Client: The target is a biotin/lipoyl-binding protein from Clostridia: MAKLLAPMEGKVVEVSVKDGDTVEVDDVVLVLEAMKMETPVFATDAGTIKNLKLSAGDTINEEDVICDVE

My starting minibinder is: GPRRRRRRVVLMLRPSSPAYRRLRRRMRRLYGLPPDGEVVIPIPGRPFEIVVSPDGARVYSERPPSARDIRAAHRALQALLEAA

In silico complex, binder last:
Amino acid sequence: MAKLLAPMEGKVVEVSVKDGDTVEVDDVVLVLEAMKMETPVFATDAGTIKNLKLSAGDTINEEDVICDVE
Amino acid sequence: GPRRRRRRVVLMLRPSSPAYRRLRRRMRRLYGLPPDGEVVIPIPGRPFEIVVSPDGARVYSERPPSARDIRAAHRALQALLEAA
């Protein structure tokens, strides 16, 4: 239903949820690192995590889809 | 919903980061901070503040940050790191 998008480019430092987990708005989904700084990425919608394929060490770009929340 | 005391971390430097350690040393010297002291630096024009504490440097927001807000926080913290 909703898609969670990367707010900036970076490397995934940790993934805080997995497929099937239920989240609320503002739960941490993962943490990115760019230029030696870390940014938590928060759920923008409540629901069940789907299609989360990222792992620590993966690189993402701004606006890449992180996961679905249905 | 009702306002909570919780602030949201937008961006952070871990205490192990060399950039953080350099910044922390500078802030302690400039403000005469004890080892457990912290300094709070507001970001003009944004609902953000930078807190440099023994546990790292963090940018906090009182509301959920947009992608634009995160980029602005990143620039502000980077500028603070570079303003030696």

Where do they meet?

Consultant: The binder's first strand pairs with the target's strand around E38, while its second helix covers target P7, M8, M35 and M37. All structures and binding effects here are computed, not measured. Substituted positions are always the binder's, and their contact partners the target's.

Client: Should I expect P to A at positions 34 and 64 to change binding? In these loops, P34 has no stable partner and P64 grazes D26.

Consultant: Predicted binding stays intact. Neither alanine adds a contact, and the start remains the incumbent, the design to build on until a candidate beats it.

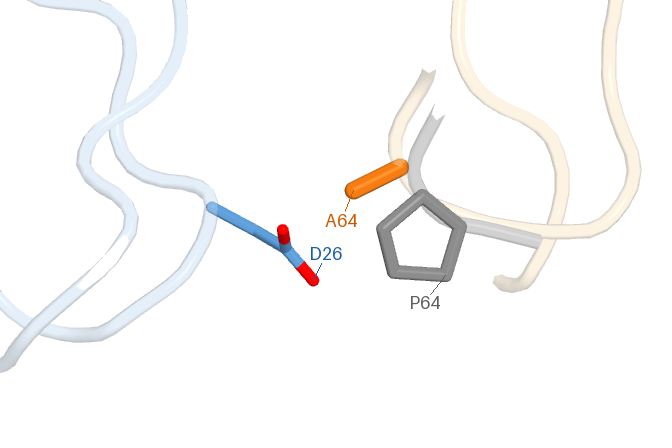
P to A at position 64 near D26, with the old side chain gray, the new orange and the target blue. Only one of the repeated predictions is pictured each time, with dashes for its possible hydrogen bonds; the discussion ignores those that don't recur across predictions.

Client: Where does a candidate with V to M at position 9, L to F at 13 and H to V at 74 stand? V9 touches P40, L13 touches M37, and H74 meets M8, M35 and M37.

Consultant: Behind the incumbent, as predicted. No reliable pose emerges, so contacts cannot explain why.

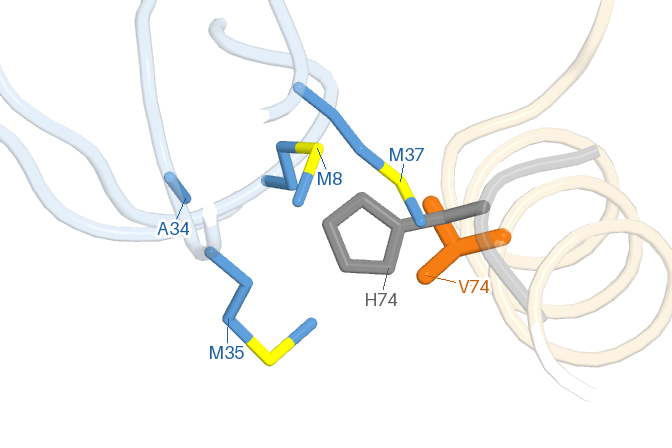
H to V at position 74, with target M8, M35 and M37.

Client: Does V to L at position 9 alone, against P40, weaken binding?

Consultant: It is predicted to be equivalent. Leucine still rests on P40, apparently doing valine's job.

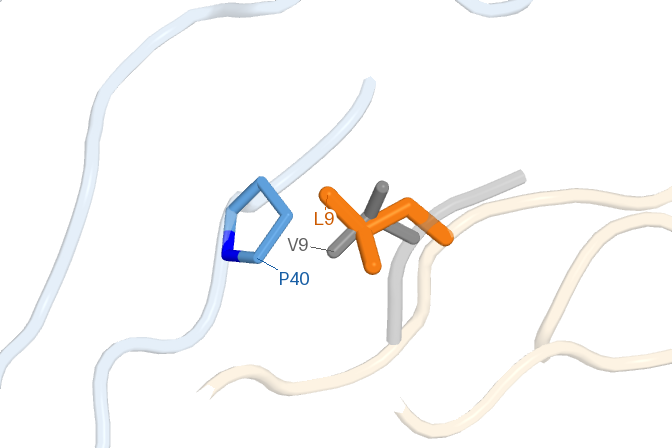
V to L at position 9, with target P40.

Client: Would Q to R at position 78, on the helix over M37, change binding?

Consultant: Modelled binding holds steady. Arginine shifts to M35, perhaps an even trade of methionines.

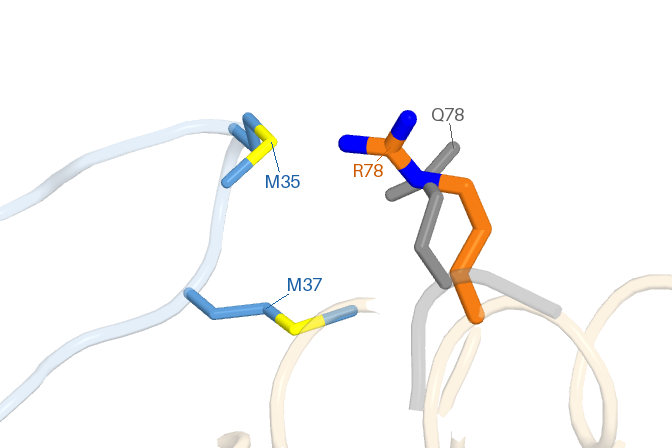
Q to R at position 78, with target M35 and M37.

Client: How does R to Y at position 8 with P to Q at 64 compare? R8 forms a salt bridge with D26, which P64 brushes.

Consultant: Far ahead in predicted binding, making it the incumbent. Both new residues hydrogen-bond to D26 and lie against F42, and Q64 also bonds to the A43 backbone. Together they seem to suit a patch that is both acidic and aromatic.

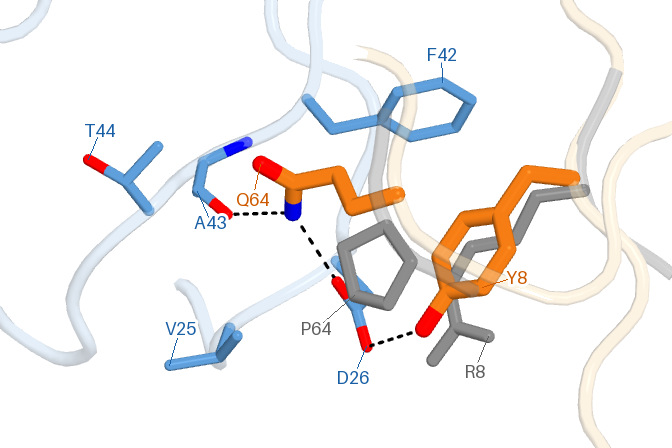
R to Y at position 8 and P to Q at 64, with target D26, F42 and A43.

Client: Is binding weaker with V to L at position 9 and M to R at 12? Both touch P40, and M12 also lies against E38, pairing with its backbone.

Consultant: Equivalent, by prediction. R12 keeps the pairing and trades packing for an E38 salt bridge, while binder R6 loses its bridge to D26. These changes may cancel.

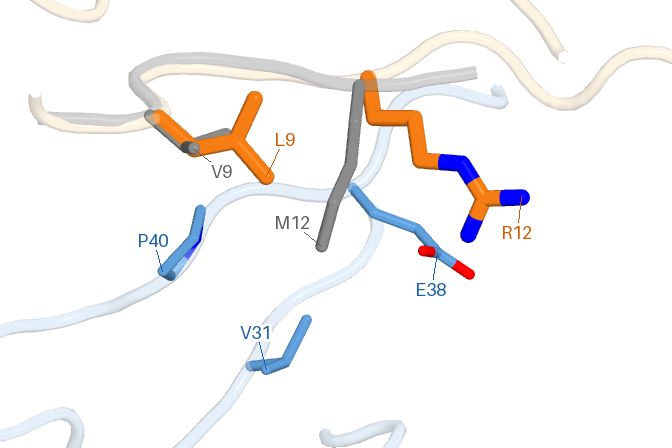
V to L at position 9 and M to R at 12, with target E38 and P40.

Client: Should V to A at position 10, H to F at 74 and L to F at 81 alter binding? V10's backbone bonds to T39, H74 covers M35 and M37, and L81 skims M37.

Consultant: Predicted binding worsens. A10 and F74 keep those contacts and F81 has no lasting one, leaving the cause unclear.

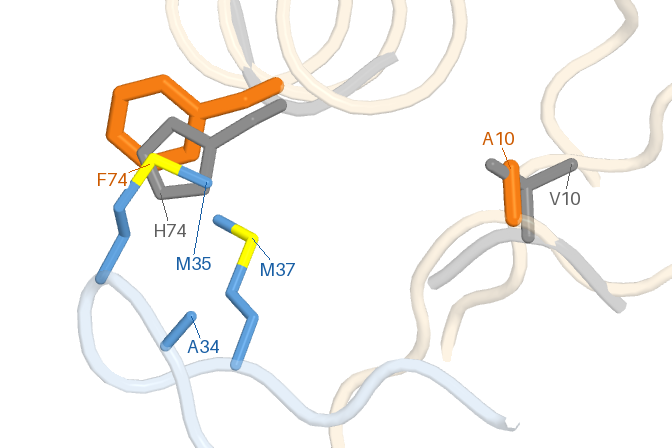
V to A at position 10 and H to F at 74, with target M35 and M37.

Client: Where does Y to F at position 8 with P to A at 65 land? Both touch F42, and Y8 bonds to D26.

Consultant: Behind in the predictions. F8 lacks the hydroxyl for that bond and A65 leaves F42; either loss could be responsible.

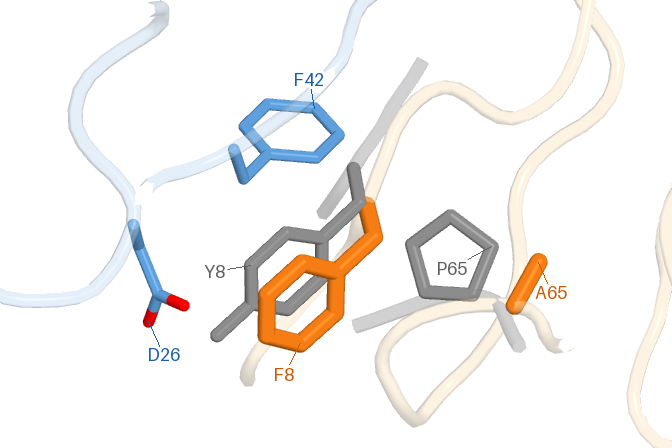
Y to F at position 8 and P to A at 65, with target D26 and F42.

Client: Do L to Y at position 11 and I to M at 70 weaken binding? L11 sits on M37, and I70 on P7 and M8.

Consultant: Yes, predicted binding is far weaker, with no trustworthy pose. Possibly one of these sites cannot accommodate a longer side chain.

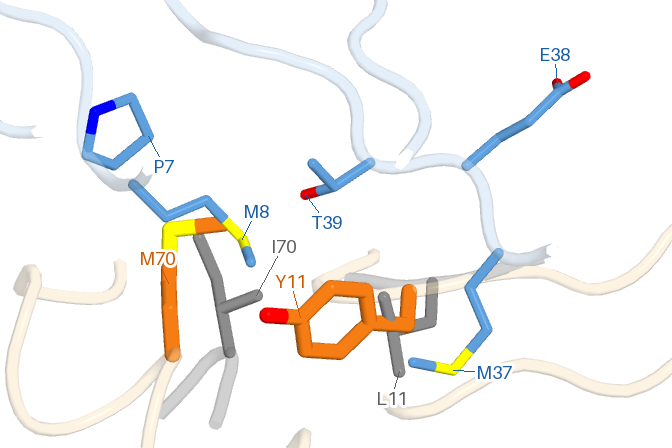
L to Y at position 11 and I to M at 70, with target P7, M8 and M37.

Client: Will L to M at position 77, on the helix against M37, change anything?

Consultant: Predicted binding improves, and the substitution is kept. M77 still meets M37, while binder I70 and H74 gain contacts with T39 and binder V10 loses its bond there. Flexible methionine may let the helix settle better.

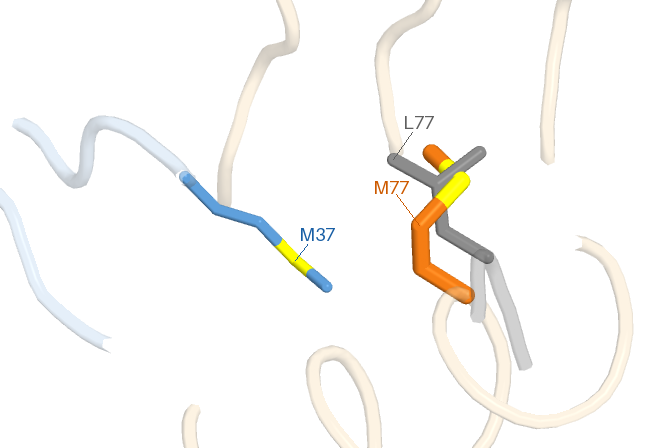
L to M at position 77, with target M37.

Client: How does A to L at position 67, where the helix meets P7, compare?

Consultant: Far behind in modelled binding. Leucine reaches L5 too, but binder V9, I70 and H74 lose packing on P40, T39 and A34, respectively. The bulk probably displaces the helix.

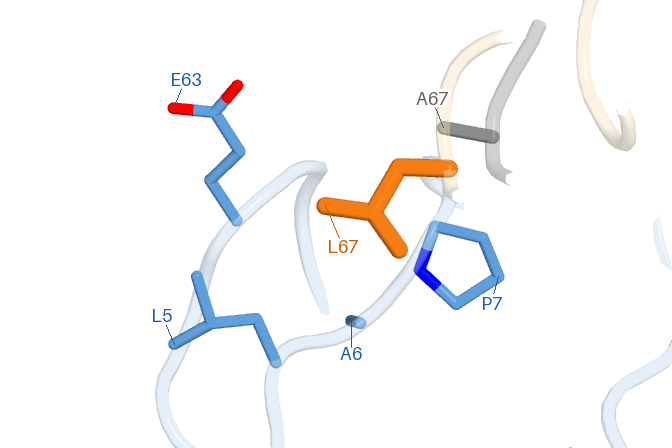
A to L at position 67, with target L5 and P7.

Client: Is binding weaker with R to A at position 3, M to R at 12 and R to H at 26? Only M12 has steady partners, E38 and P40.

Consultant: It is predicted to be stronger, in fact, so all three carry forward. R12 forms a salt bridge with E38, but did so in an earlier candidate without benefit, so the other substitutions may contribute.

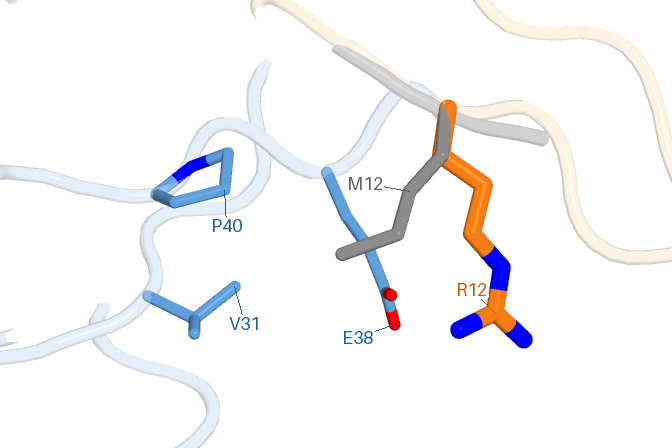
M to R at position 12, with target E38 and P40.

Client: Should R to V at position 12 and R to I at 71 affect binding? The arginines form salt bridges with E38 and E62, respectively.

Consultant: Expect it to stay intact. Both bridges go, suggesting they are dispensable, while V12 preserves the backbone pairing.

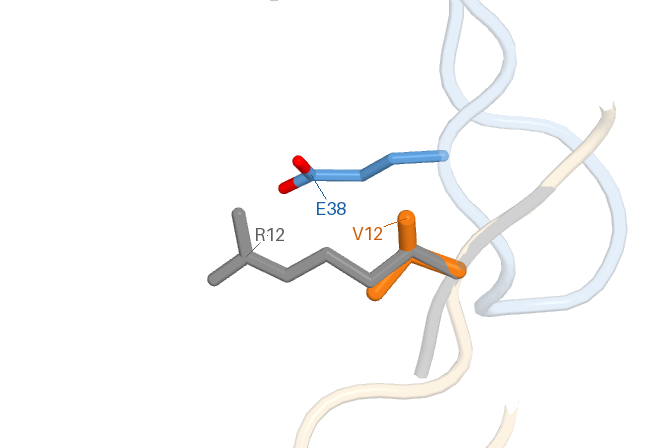
R to V at position 12, with target E38.

Client: Where does R to K at position 12 with Q to A at 78 stand? R12 pairs with E38, and Q78 leans on M37.

Consultant: Ahead by prediction, becoming the incumbent. K12 keeps only the backbone bond and A78 hardly reaches M37. Binder R71 gains a bond to the P7 backbone and packing against M8 and E62, so the benefit may be indirect.

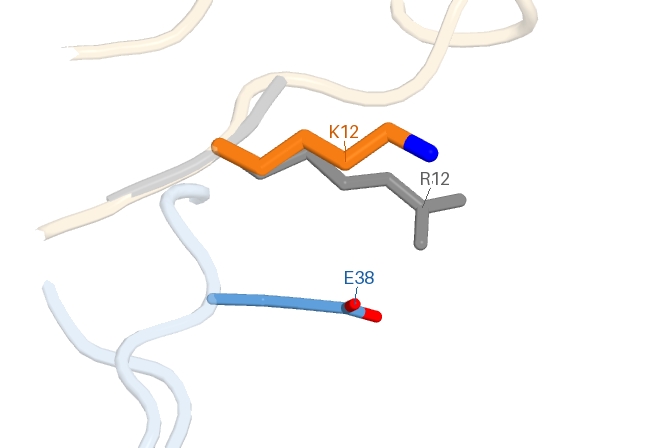
R to K at position 12, with target E38.

Client: Do V to E at position 9, L to R at 13 and A to L at 78 weaken binding? All touch lightly: V9 on P40 and F42, L13 on K36 and M37, A78 on M37.

Consultant: Yes, greatly, in the prediction, although R13 and L78 add contacts around M35 and M37. Glutamate beside nonpolar residues, or arginine beside positive K36, may be costly.

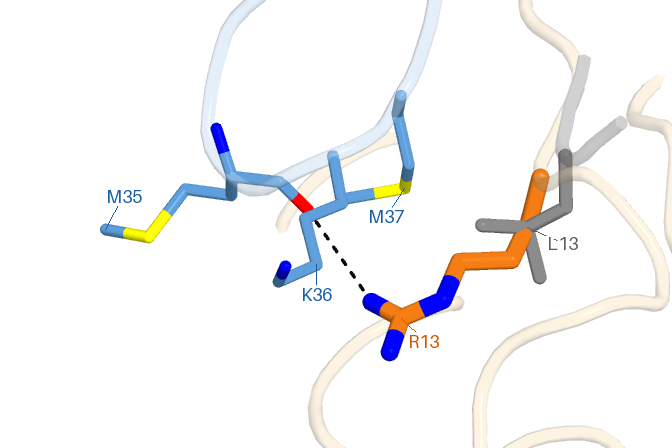
L to R at position 13, with target M35, K36 and M37.

Client: Would Y to T at position 8 and I to V at 70 change binding? Y8 engages D26 and F42, and I70 touches P7 and T39.

Consultant: Predicted binding becomes far worse. T8 loses D26 and V70 loses T39, plausibly because both are too short.

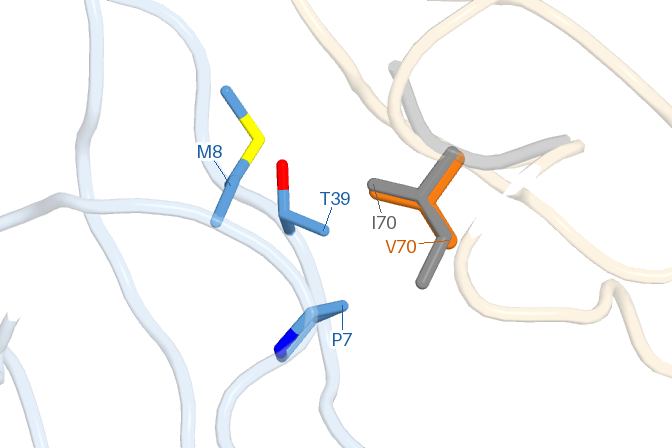
I to V at position 70, with target P7, M8 and T39.

Client: How does Y to R at position 8 alone compare, at that same D26 and F42 patch?

Consultant: Far behind in computed binding. Arginine forms a salt bridge with D26 and still touches F42, which suggests charge cannot replace tyrosine's ring and hydroxyl.

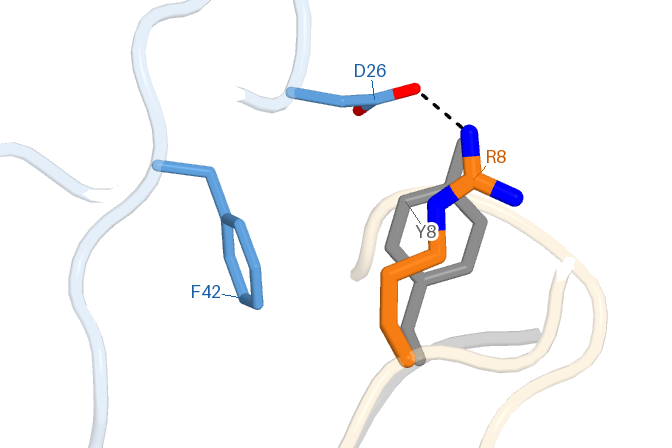
Y to R at position 8, with target D26 and F42.

Client: Is binding weaker with V to L at position 9 and F to G at 48? V9 grazes P40 and F42; F48, in the third strand, has no steady target partner.

Consultant: Yes, it is predicted to be weaker. L9 rests on P40 and is tolerated in other candidates, so I suspect glycine destabilizes the binder's sheet.

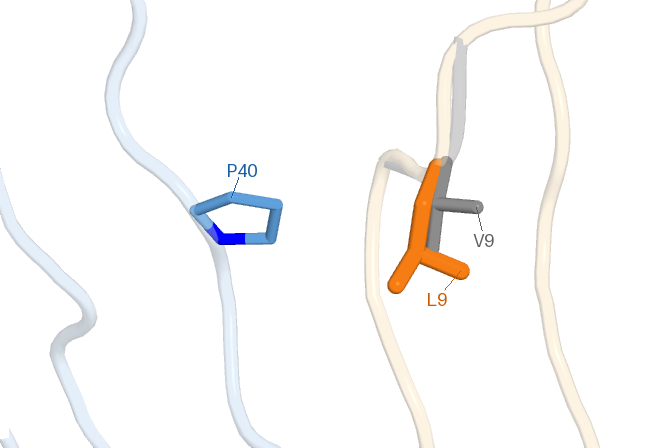
V to L at position 9, with target P40.

Client: Which design is best overall?

Consultant: The incumbent, with a confidently modelled interface and predicted binding far better than the start: GPARRRRYVVLKLRPSSPAYRRLRRHMRRLYGLPPDGEVVIPIPGRPFEIVVSPDGARVYSERQPSARDIRAAHRAMAALLEAA

It carries A3, Y8, K12, H26, Q64, M77 and A78.

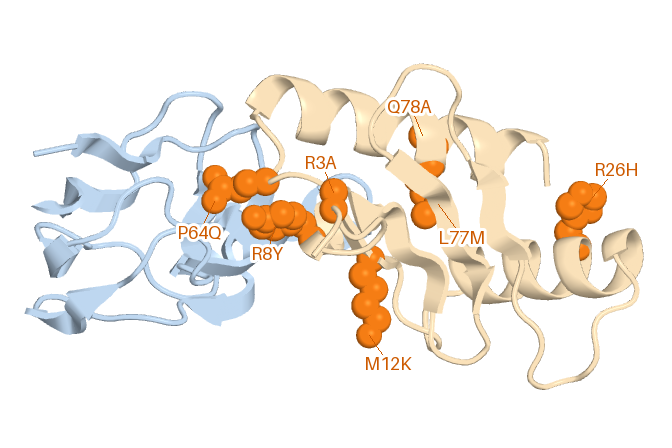
The final complex, target pale blue and binder pale orange, with substituted side chains as orange spheres.

Client: What does this target want from a binder?

Consultant: The predictions favor tyrosine at position 8 with glutamine at 64, hydrogen-bonding to target D26 and joining binder P65 against F42. Position 12 pairs with E38 through its backbone and accepts varied side chains. Over the target's P7 and methionines, they favor small alanine at 67, leucine at 11, isoleucine at 70, histidine at 74 and flexible methionine at 77, though the evidence for 11, 64, 65, 70 and 74 comes from combined substitutions.

They disfavor arginine at 8, bulk at 67 and, less certainly, charges at 9 and 13 or glycine at 48. An added salt bridge or contact is no guarantee of better predicted binding.